The binder covered a largely acidic surface of bacterial flavodoxin, formed mostly by loops: one rich in glutamate and aspartate, another carrying a tryptophan between glycines.

Target sequence: MVKINIIYCSGTGNTEAMANLISEGAKSAGADVQLINVSDADVDKVKNADVIVLGSPAMGDEVLEEEEMEPFVENISKEVKGKKVALFGSYGWGDGQFMRDWVERMEGYGADLIGEGLIVQDAPEGETEDQCREFGKALINS

Starting minibinder, 73 residues: NPPKHGPISPESKAAMKALLRRLRELRREVKDLGEFERGAAEIEREAAGVGSDAPAPKEELREMIEKRKRKLQ

A model of the two together, with the target as the first chain:
């Protein structure tokens, strides 16, 4: 059974909604999923999973959430080498550049990226809810 | 899905991105609440001069300032 840790932060709840839908999709495909707020995460949560999934809203000038997610990503940079990693997040008025930068960063750390990072403008609803579930299902077949 | 955010002119978007970057730097560099409040007020005054087409970035700026003020208190 594939063990998946979804580690996320959220401000207004949009990224959390995405995390829950991704978890639903992965569980429906038979994964053992843990949903973990980044404030409760440590390096062991990365080491002990087959796949890690990281989620952050886009903040400010298209950067990751800076108080919790950014330090966490920096702290796990060595642990993600060769690890299967997927990325997701919500954005508002920007254009999703934060995710393109994040993908490049994780590839630079040597992570084995699943997909191109899932982004949703504002909250997932309708078709974007389905996209989140399908993103979760796809984690198993990577 | 219809967009939740109206269009923002390139000029207003660039101006707000620059102000948000300045706020991020202020937050990183300043640990004193009073000094932070003075710098943030200057940034907010400049944001008020940005076109009315950028309400969402202005709201984000305000929320970041209030969050930081609470953390420094």
């Amino acid at each position: 059974m594939v063990k998946i840790n979804i580690i996320y932060c959220s401000g207004t709840g949009n990224t959390e909604a995405m995390a829950n839908l991704i978890s639903e999709g992965a569980k429906s495909a038979g994964a053992d999923v843990q949903l973990i707020n980044v404030s409760d995460a440590d390096v062991d949560k990365v080491k002990n999973a087959d796949v890690i999934v990281l989620g952050s809203p886009a903040m400010g000038d298209e950067v990751l959430e800076e108080e919790e997610m950014e330090p966490f990503v920096e702290n796990i940079s060595k642990e993600v080498k060769g690890k299967k990693v997927a990325l997701f997040g919500s954005y508002g008025w920007g254009d999703g550049q934060f995710m393109r930068d994040w993908v490049e960063r994780m590839e630079g750390y040597g992570a084995d990226l699943i997909g191109e990072g899932l982004i949703v403008q504002d909250a997932p609803e309708g078709e974007t809810e389905d996209q989140c579930r399908e993103f979760g299902k796809a984690l198993i077949n990577s | 899905n219809p967009p939740k955010h109206g269009p923002i002119s390139p000029e207003s978007k660039a101006a707000m991105k620059a102000l948000l970057r300045r706020l991020r730097e202020l937050r990183r560099e300043v640990k004193d609440l009073g000094e932070f409040e003075r710098g943030a007020a200057e940034i907010e005054r400049e944001a008020a001069g940005v076109g009315s087409d950028a309400p969402a970035p202005k709201e984000e700026l305000r929320e970041m300032i209030e969050k930081r003020k609470r953390k420094l208190q």

All structures and all changes in binding described here were computational predictions, and none was checked by experiment.

In the starting model, target W93 was surrounded by binder H5 and I8 from the opening loop, K13, K17 and L20 from helix 1, and A56, P57 and E60 from helix 3. Binder R21, R24, R27, K67 and K71 formed salt bridges along the target's acidic loop, between D61 and E67. Each trial made a replacement in the best design so far, the parent sequence, and was compared with it.

Trial 1, K71H, ranked about level with the parent sequence. In helix 3, the binder's lysine had rested against target E67 and formed a salt bridge with it, whereas histidine made no lasting contact. The bridge from binder K67 to target E65 and the contact of binder K4 with target D122 also disappeared. These interactions apparently contributed little, as is common for charge pairs exposed to water. K71 was retained.

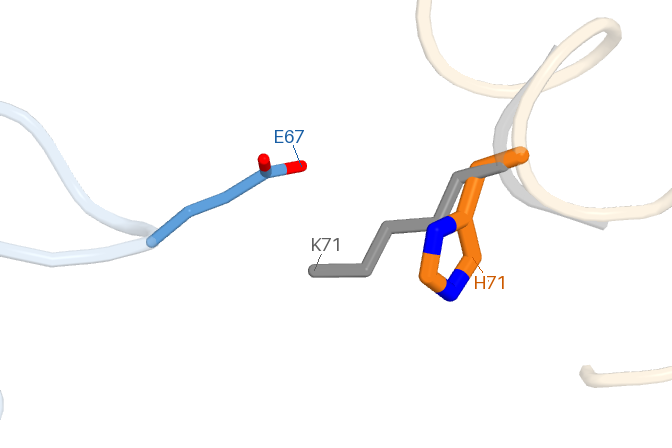
K71H beside target E67, with the old side chain in gray, the new one in orange and the target in blue. Here and below, any dashes link polar atoms that lie close in one sampled model; a bond that most other predictions lack is treated as absent in the text.

In trial 2, L20F came out ahead in the prediction. Leucine in helix 1 had lain against target G60 and W93. Phenylalanine kept both and also reached target D61, while binder H5 gained contact with target Q121. The broader, flat ring probably fitted more fully between the tryptophan and the acidic loop, where glycine leaves the backbone accessible. L20F became part of the parent sequence.

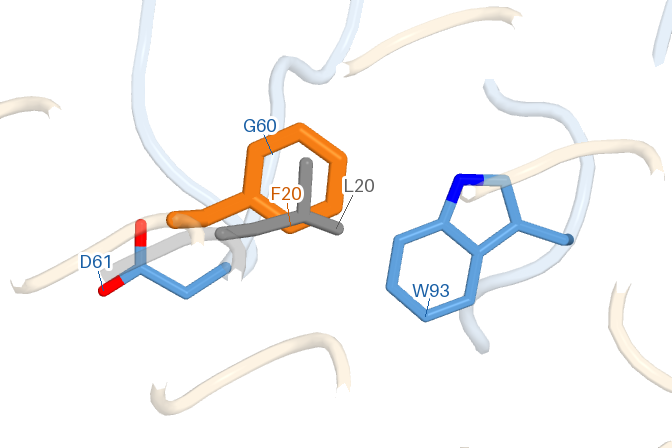
L20F with target G60, D61 and W93.

P57A, in trial 3, left the ranking essentially unchanged. Alanine touched target W93 from helix 3, as proline had. Elsewhere, binder K67 gained a salt bridge to target E67, and binder R24 lost contact with target V63. The proline ring itself seemed dispensable when another small side chain took its place, but the replacement was not carried forward.

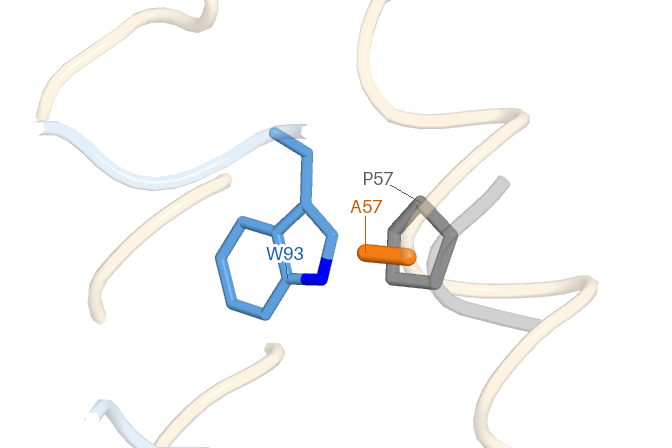
P57A next to target W93.

Trial 4 introduced E60L, which ranked far worse. From helix 3, the binder's glutamate had made hydrogen bonds to target W93 and to the backbone of target G60. A leucine side chain can form neither, so the replacement probably removed a polar anchor spanning both loops. The variant could not be placed reliably on the target, leaving its contacts unknown, and E60 stayed.

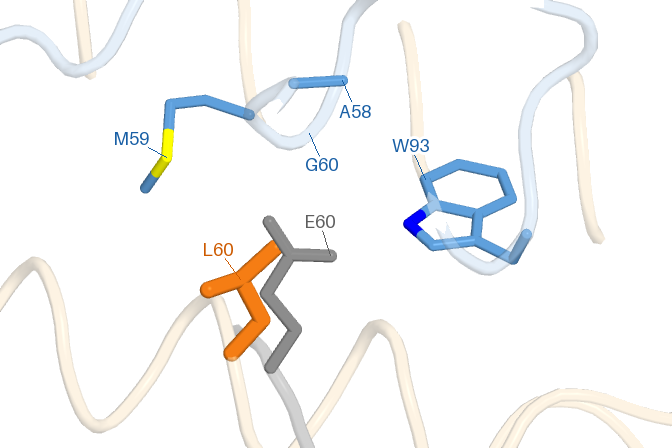
E60L among target A58, M59, G60 and W93.

With H5Y in trial 5, the design came out neither ahead nor behind. Histidine in the binder's opening loop had touched target G92, W93 and Q121 and hydrogen-bonded to D122. Tyrosine preserved the hydrogen bond and the contacts with G92 and W93, but leaned on D122 in place of Q121. Either polar ring appeared able to serve here, and the parent sequence kept H5.

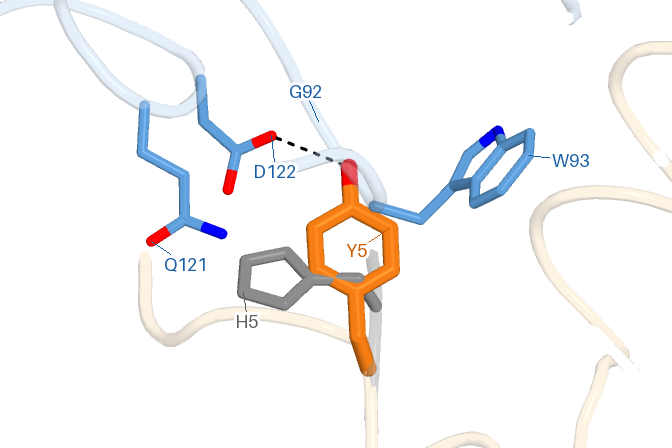
H5Y with target G92, W93, Q121 and D122.

P57E fell far behind the parent sequence in trial 6. Glutamate still met target W93, and new contacts appeared from binder R27 to target E66 and from binder M64 to target G60. However, binder H5 parted from target Q121, and binder R24 lost the salt bridge to target D61 that it had in the parent sequence. A longer, negatively charged side chain may have been hard to accommodate beside the tryptophan on an already acidic surface. It was discarded.

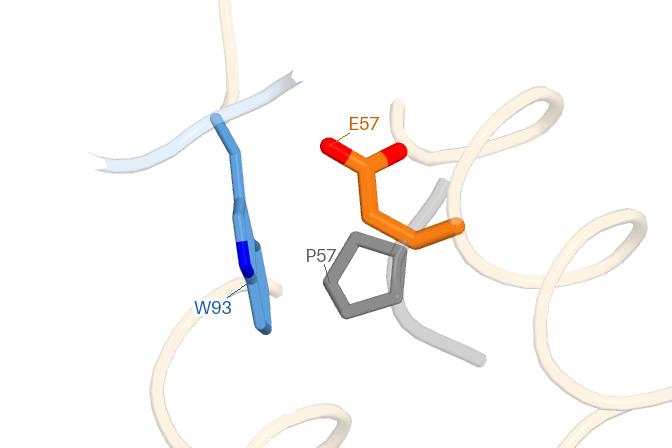
P57E alongside target W93.

Trial 7, R68P, ranked worse. Arginine in helix 3 had only grazed target E67, and proline had no persistent partner on the target. Binder H5 also lost its contact with target Q121. These small changes hardly explained the result. A likelier cause was distortion of the helix, since proline lacks the backbone hydrogen needed for helical hydrogen bonding. R68 remained.

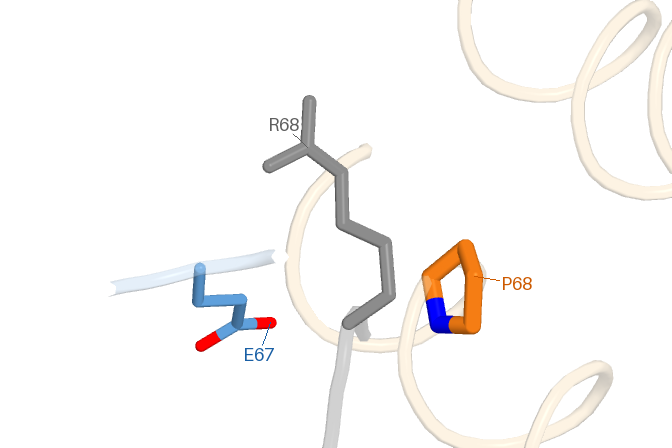
R68P near target E67.

In trial 8, P57W came out far behind. Like proline, the new tryptophan touched target W93, but the binder shifted its position. Binder G6 and M16 picked up contacts with W93, and binder R27 hydrogen-bonded to the backbone of target E66. Meanwhile, binder K17 separated from target D61 and W93, and binder H5 from target Q121. The bulky ring probably could not fit without displacing the binder, and the replacement was dropped.

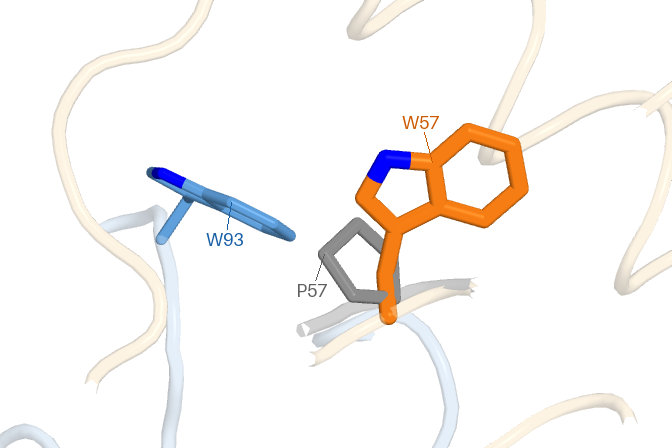
P57W and target W93, with the old binder superimposed on the new pose.

F20R ranked far worse in trial 9. Phenylalanine had sat against target G60, D61 and W93, while the arginine variant gave no dependable model of the complex. Although the surrounding target surface was acidic, this spot seemed to call for a nonpolar side chain, consistent with leucine being workable and phenylalanine better. The parent sequence kept F20.

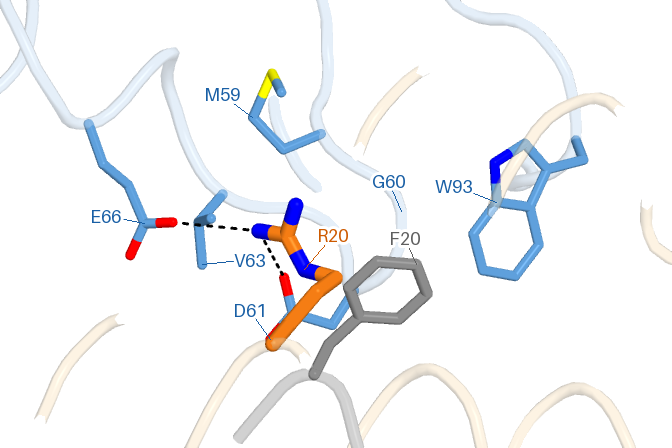
F20R amid target M59, G60, D61, V63, E66 and W93.

The replacement in trial 10, P57V, came out behind in the prediction. Valine maintained the contact with target W93, but binder I8 lost W93, binder H5 lost target Q121, and binder R24 lost its bridge to target D61. Added contacts from binder H5, R27 and K67 to target D122, E66 and E67, respectively, did not compensate. Valine branches close to the backbone and may have crowded a site that accepted alanine. Proline was retained.

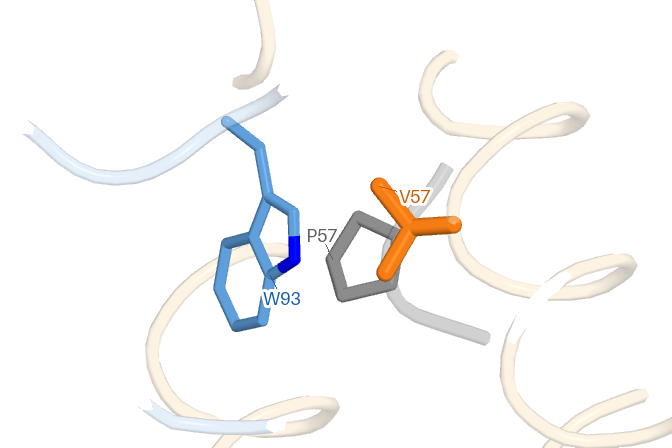
P57V beside target W93.

Trial 11, K17F, ranked far better. Lysine in helix 1 had lain against target D61 and W93 without forming a salt bridge. Phenylalanine held those contacts and extended to target E62, and binder K13 gained a salt bridge to target D95. The lysine had probably served mainly as a contact surface, a role that a rigid ring could fill without the cost of partly burying a charge. F17, one helical turn from F20, joined the parent sequence.

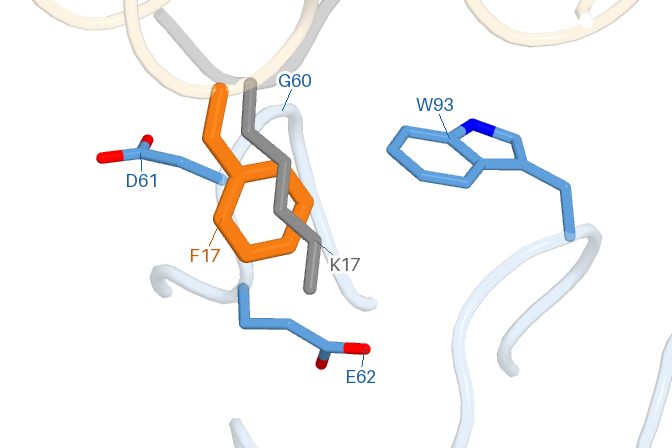
K17F with target G60, D61, E62 and W93.

R24K, in trial 12, finished far behind this new parent sequence. From helix 1, arginine had formed salt bridges to both target D61 and E66. Lysine engaged only E66, and the bridge from binder K13 to target D95 was lost as well. Positive charge alone was apparently insufficient, perhaps because spanning both carboxylates required arginine's broad guanidinium group. R24 stayed.

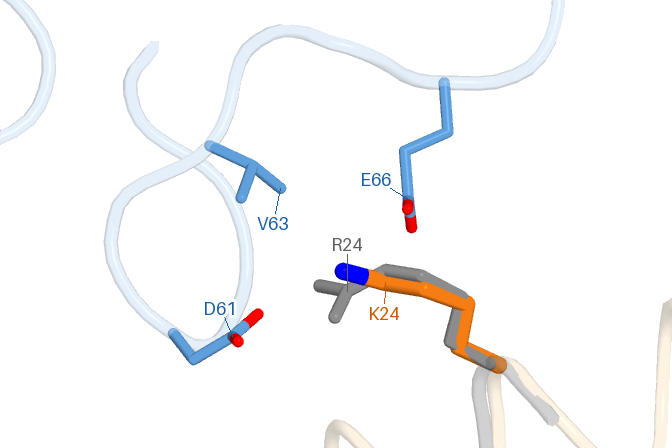
R24K facing target D61, V63 and E66.

In trial 13, P55A made no appreciable difference to the ranking. Neither proline nor alanine at this helix 3 position was in sustained contact with the target, and the rest of the interface was unaltered. The binder's fold seemed to tolerate either residue, and the parent sequence was left as it stood.

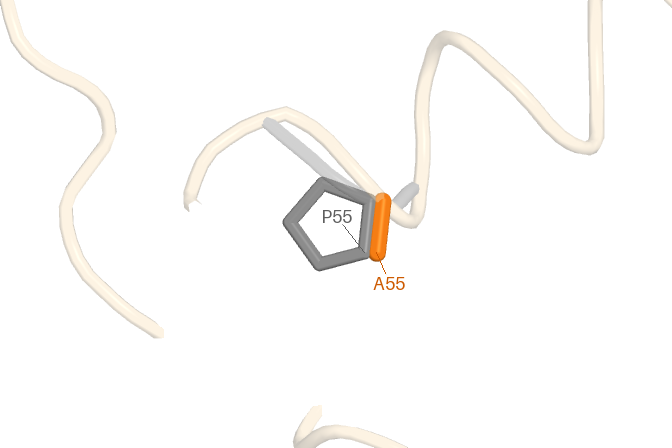
P55A in the binder, with no target residue close enough to show.

Trial 14 brought R27K, which ranked on a par with the parent sequence. Arginine in helix 1 had paired with target E66 and E67, and lysine paired with E66 alone. The same exchange had been costly at binder position 24, so the bridge to E67 appeared comparatively expendable, in agreement with K71H. The replacement was not adopted.

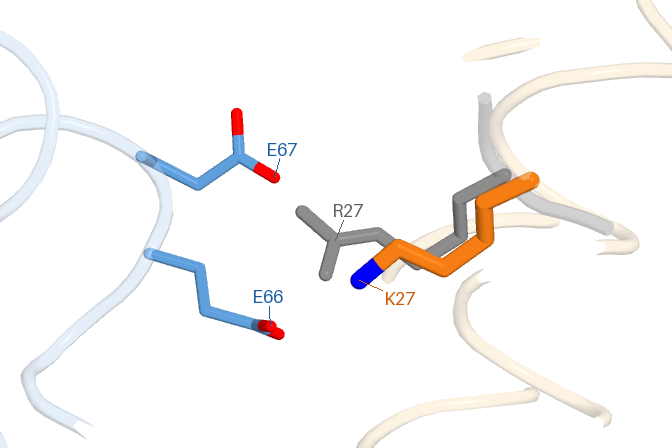
R27K opposite target E66 and E67.

P57Y ranked far worse in trial 15. Tyrosine took over proline's contact with target W93, but binder F17 and F20 both lost theirs. Binder K13 switched from target D95 to E62, while binder R27 gained a hydrogen bond to the backbone of target E66 and binder E60 touched target M59. As with P57W, a large ring here seemed to pry helix 1 away from the target's tryptophan. P57 was kept.

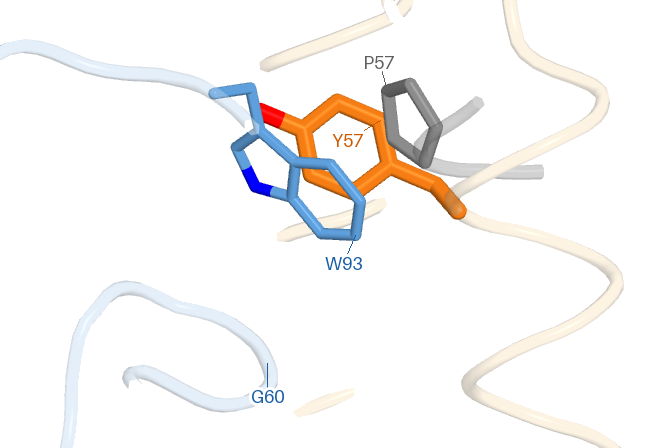
P57Y with target G60 and W93.

In trial 16, F17M came out behind. Methionine preserved phenylalanine's contacts with target D61 and W93 but did not reach E62, and binder K13 came to rest against W93. Being nonpolar was apparently only part of the requirement: the flat ring probably covered this patch better than the flexible chain of either methionine or lysine. F17 remained in the parent sequence.

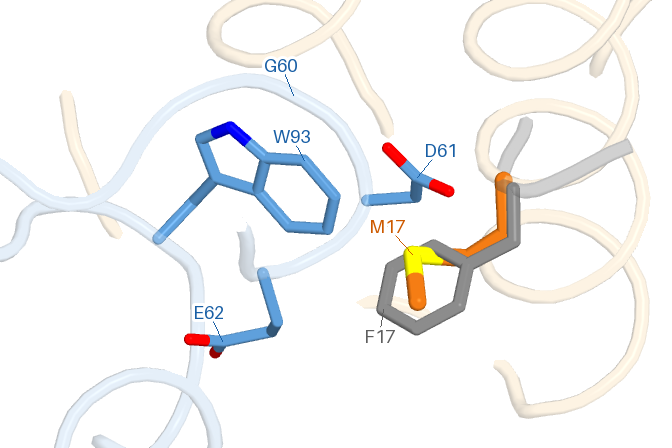
F17M against target G60, D61, E62 and W93.

R24H put the design far behind in trial 17. A hydrogen bond from histidine to target E66 replaced arginine's salt bridges to target D61 and E66. Binder K13 lost target D95 and binder F17 lost target E62, although binder K67 gained a bridge to target E65. Shorter and mostly uncharged, histidine presumably could not span the acidic pair, which lysine had also failed to do. R24 was retained.

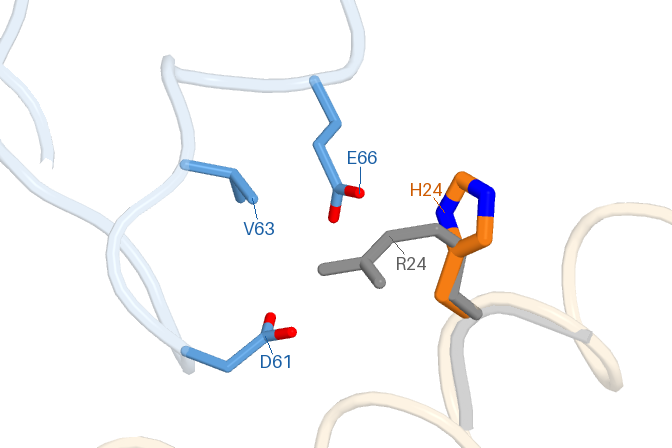
R24H near target D61, V63 and E66.

The best design overall was K17F+L20F, reached in trial 11. It ranked far better than the starting design, and its interface was modelled with confidence.

Final sequence: NPPKHGPISPESKAAMFALFRRLRELRREVKDLGEFERGAAEIEREAAGVGSDAPAPKEELREMIEKRKRKLQ

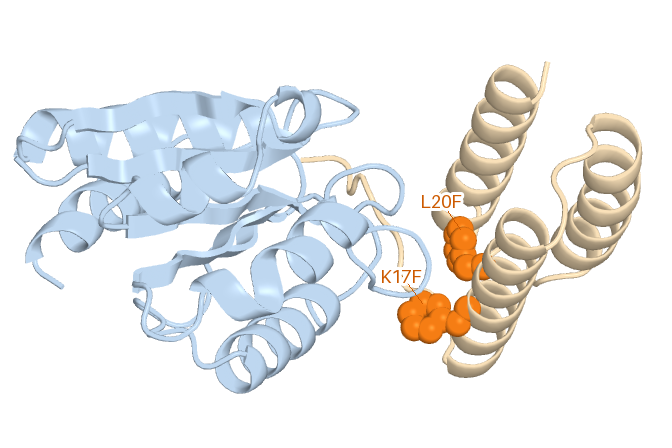
The final complex, with the target in pale blue, the binder in pale orange and the replaced side chains F17 and F20 as orange spheres.

The predictions favored a binder that enclosed target W93 while holding the neighbouring acidic loop with well-placed polar groups. Phenylalanine was the best residue tried at binder positions 17 and 20, where it contacted both features. Binder position 60 favored glutamate, hydrogen-bonded to target W93 and the G60 backbone, and position 24 favored arginine, bridging target D61 and E66. Binder position 57 needed a compact residue, proline or alanine. There was more latitude at binder positions 5, 27, 55 and 71, which accepted tyrosine, lysine, alanine and histidine, respectively.

The binder changes to avoid, on these predictions, were branched, bulky or acidic side chains at 57, arginine at 20, leucine at 60, lysine or histidine at 24, a flexible chain in place of the ring at 17, and proline at 68 in helix 3. Despite the target's acidity, predicted binding benefited from positive charge only in particular places, and at positions 17 and 20 aromatic rings served it much better.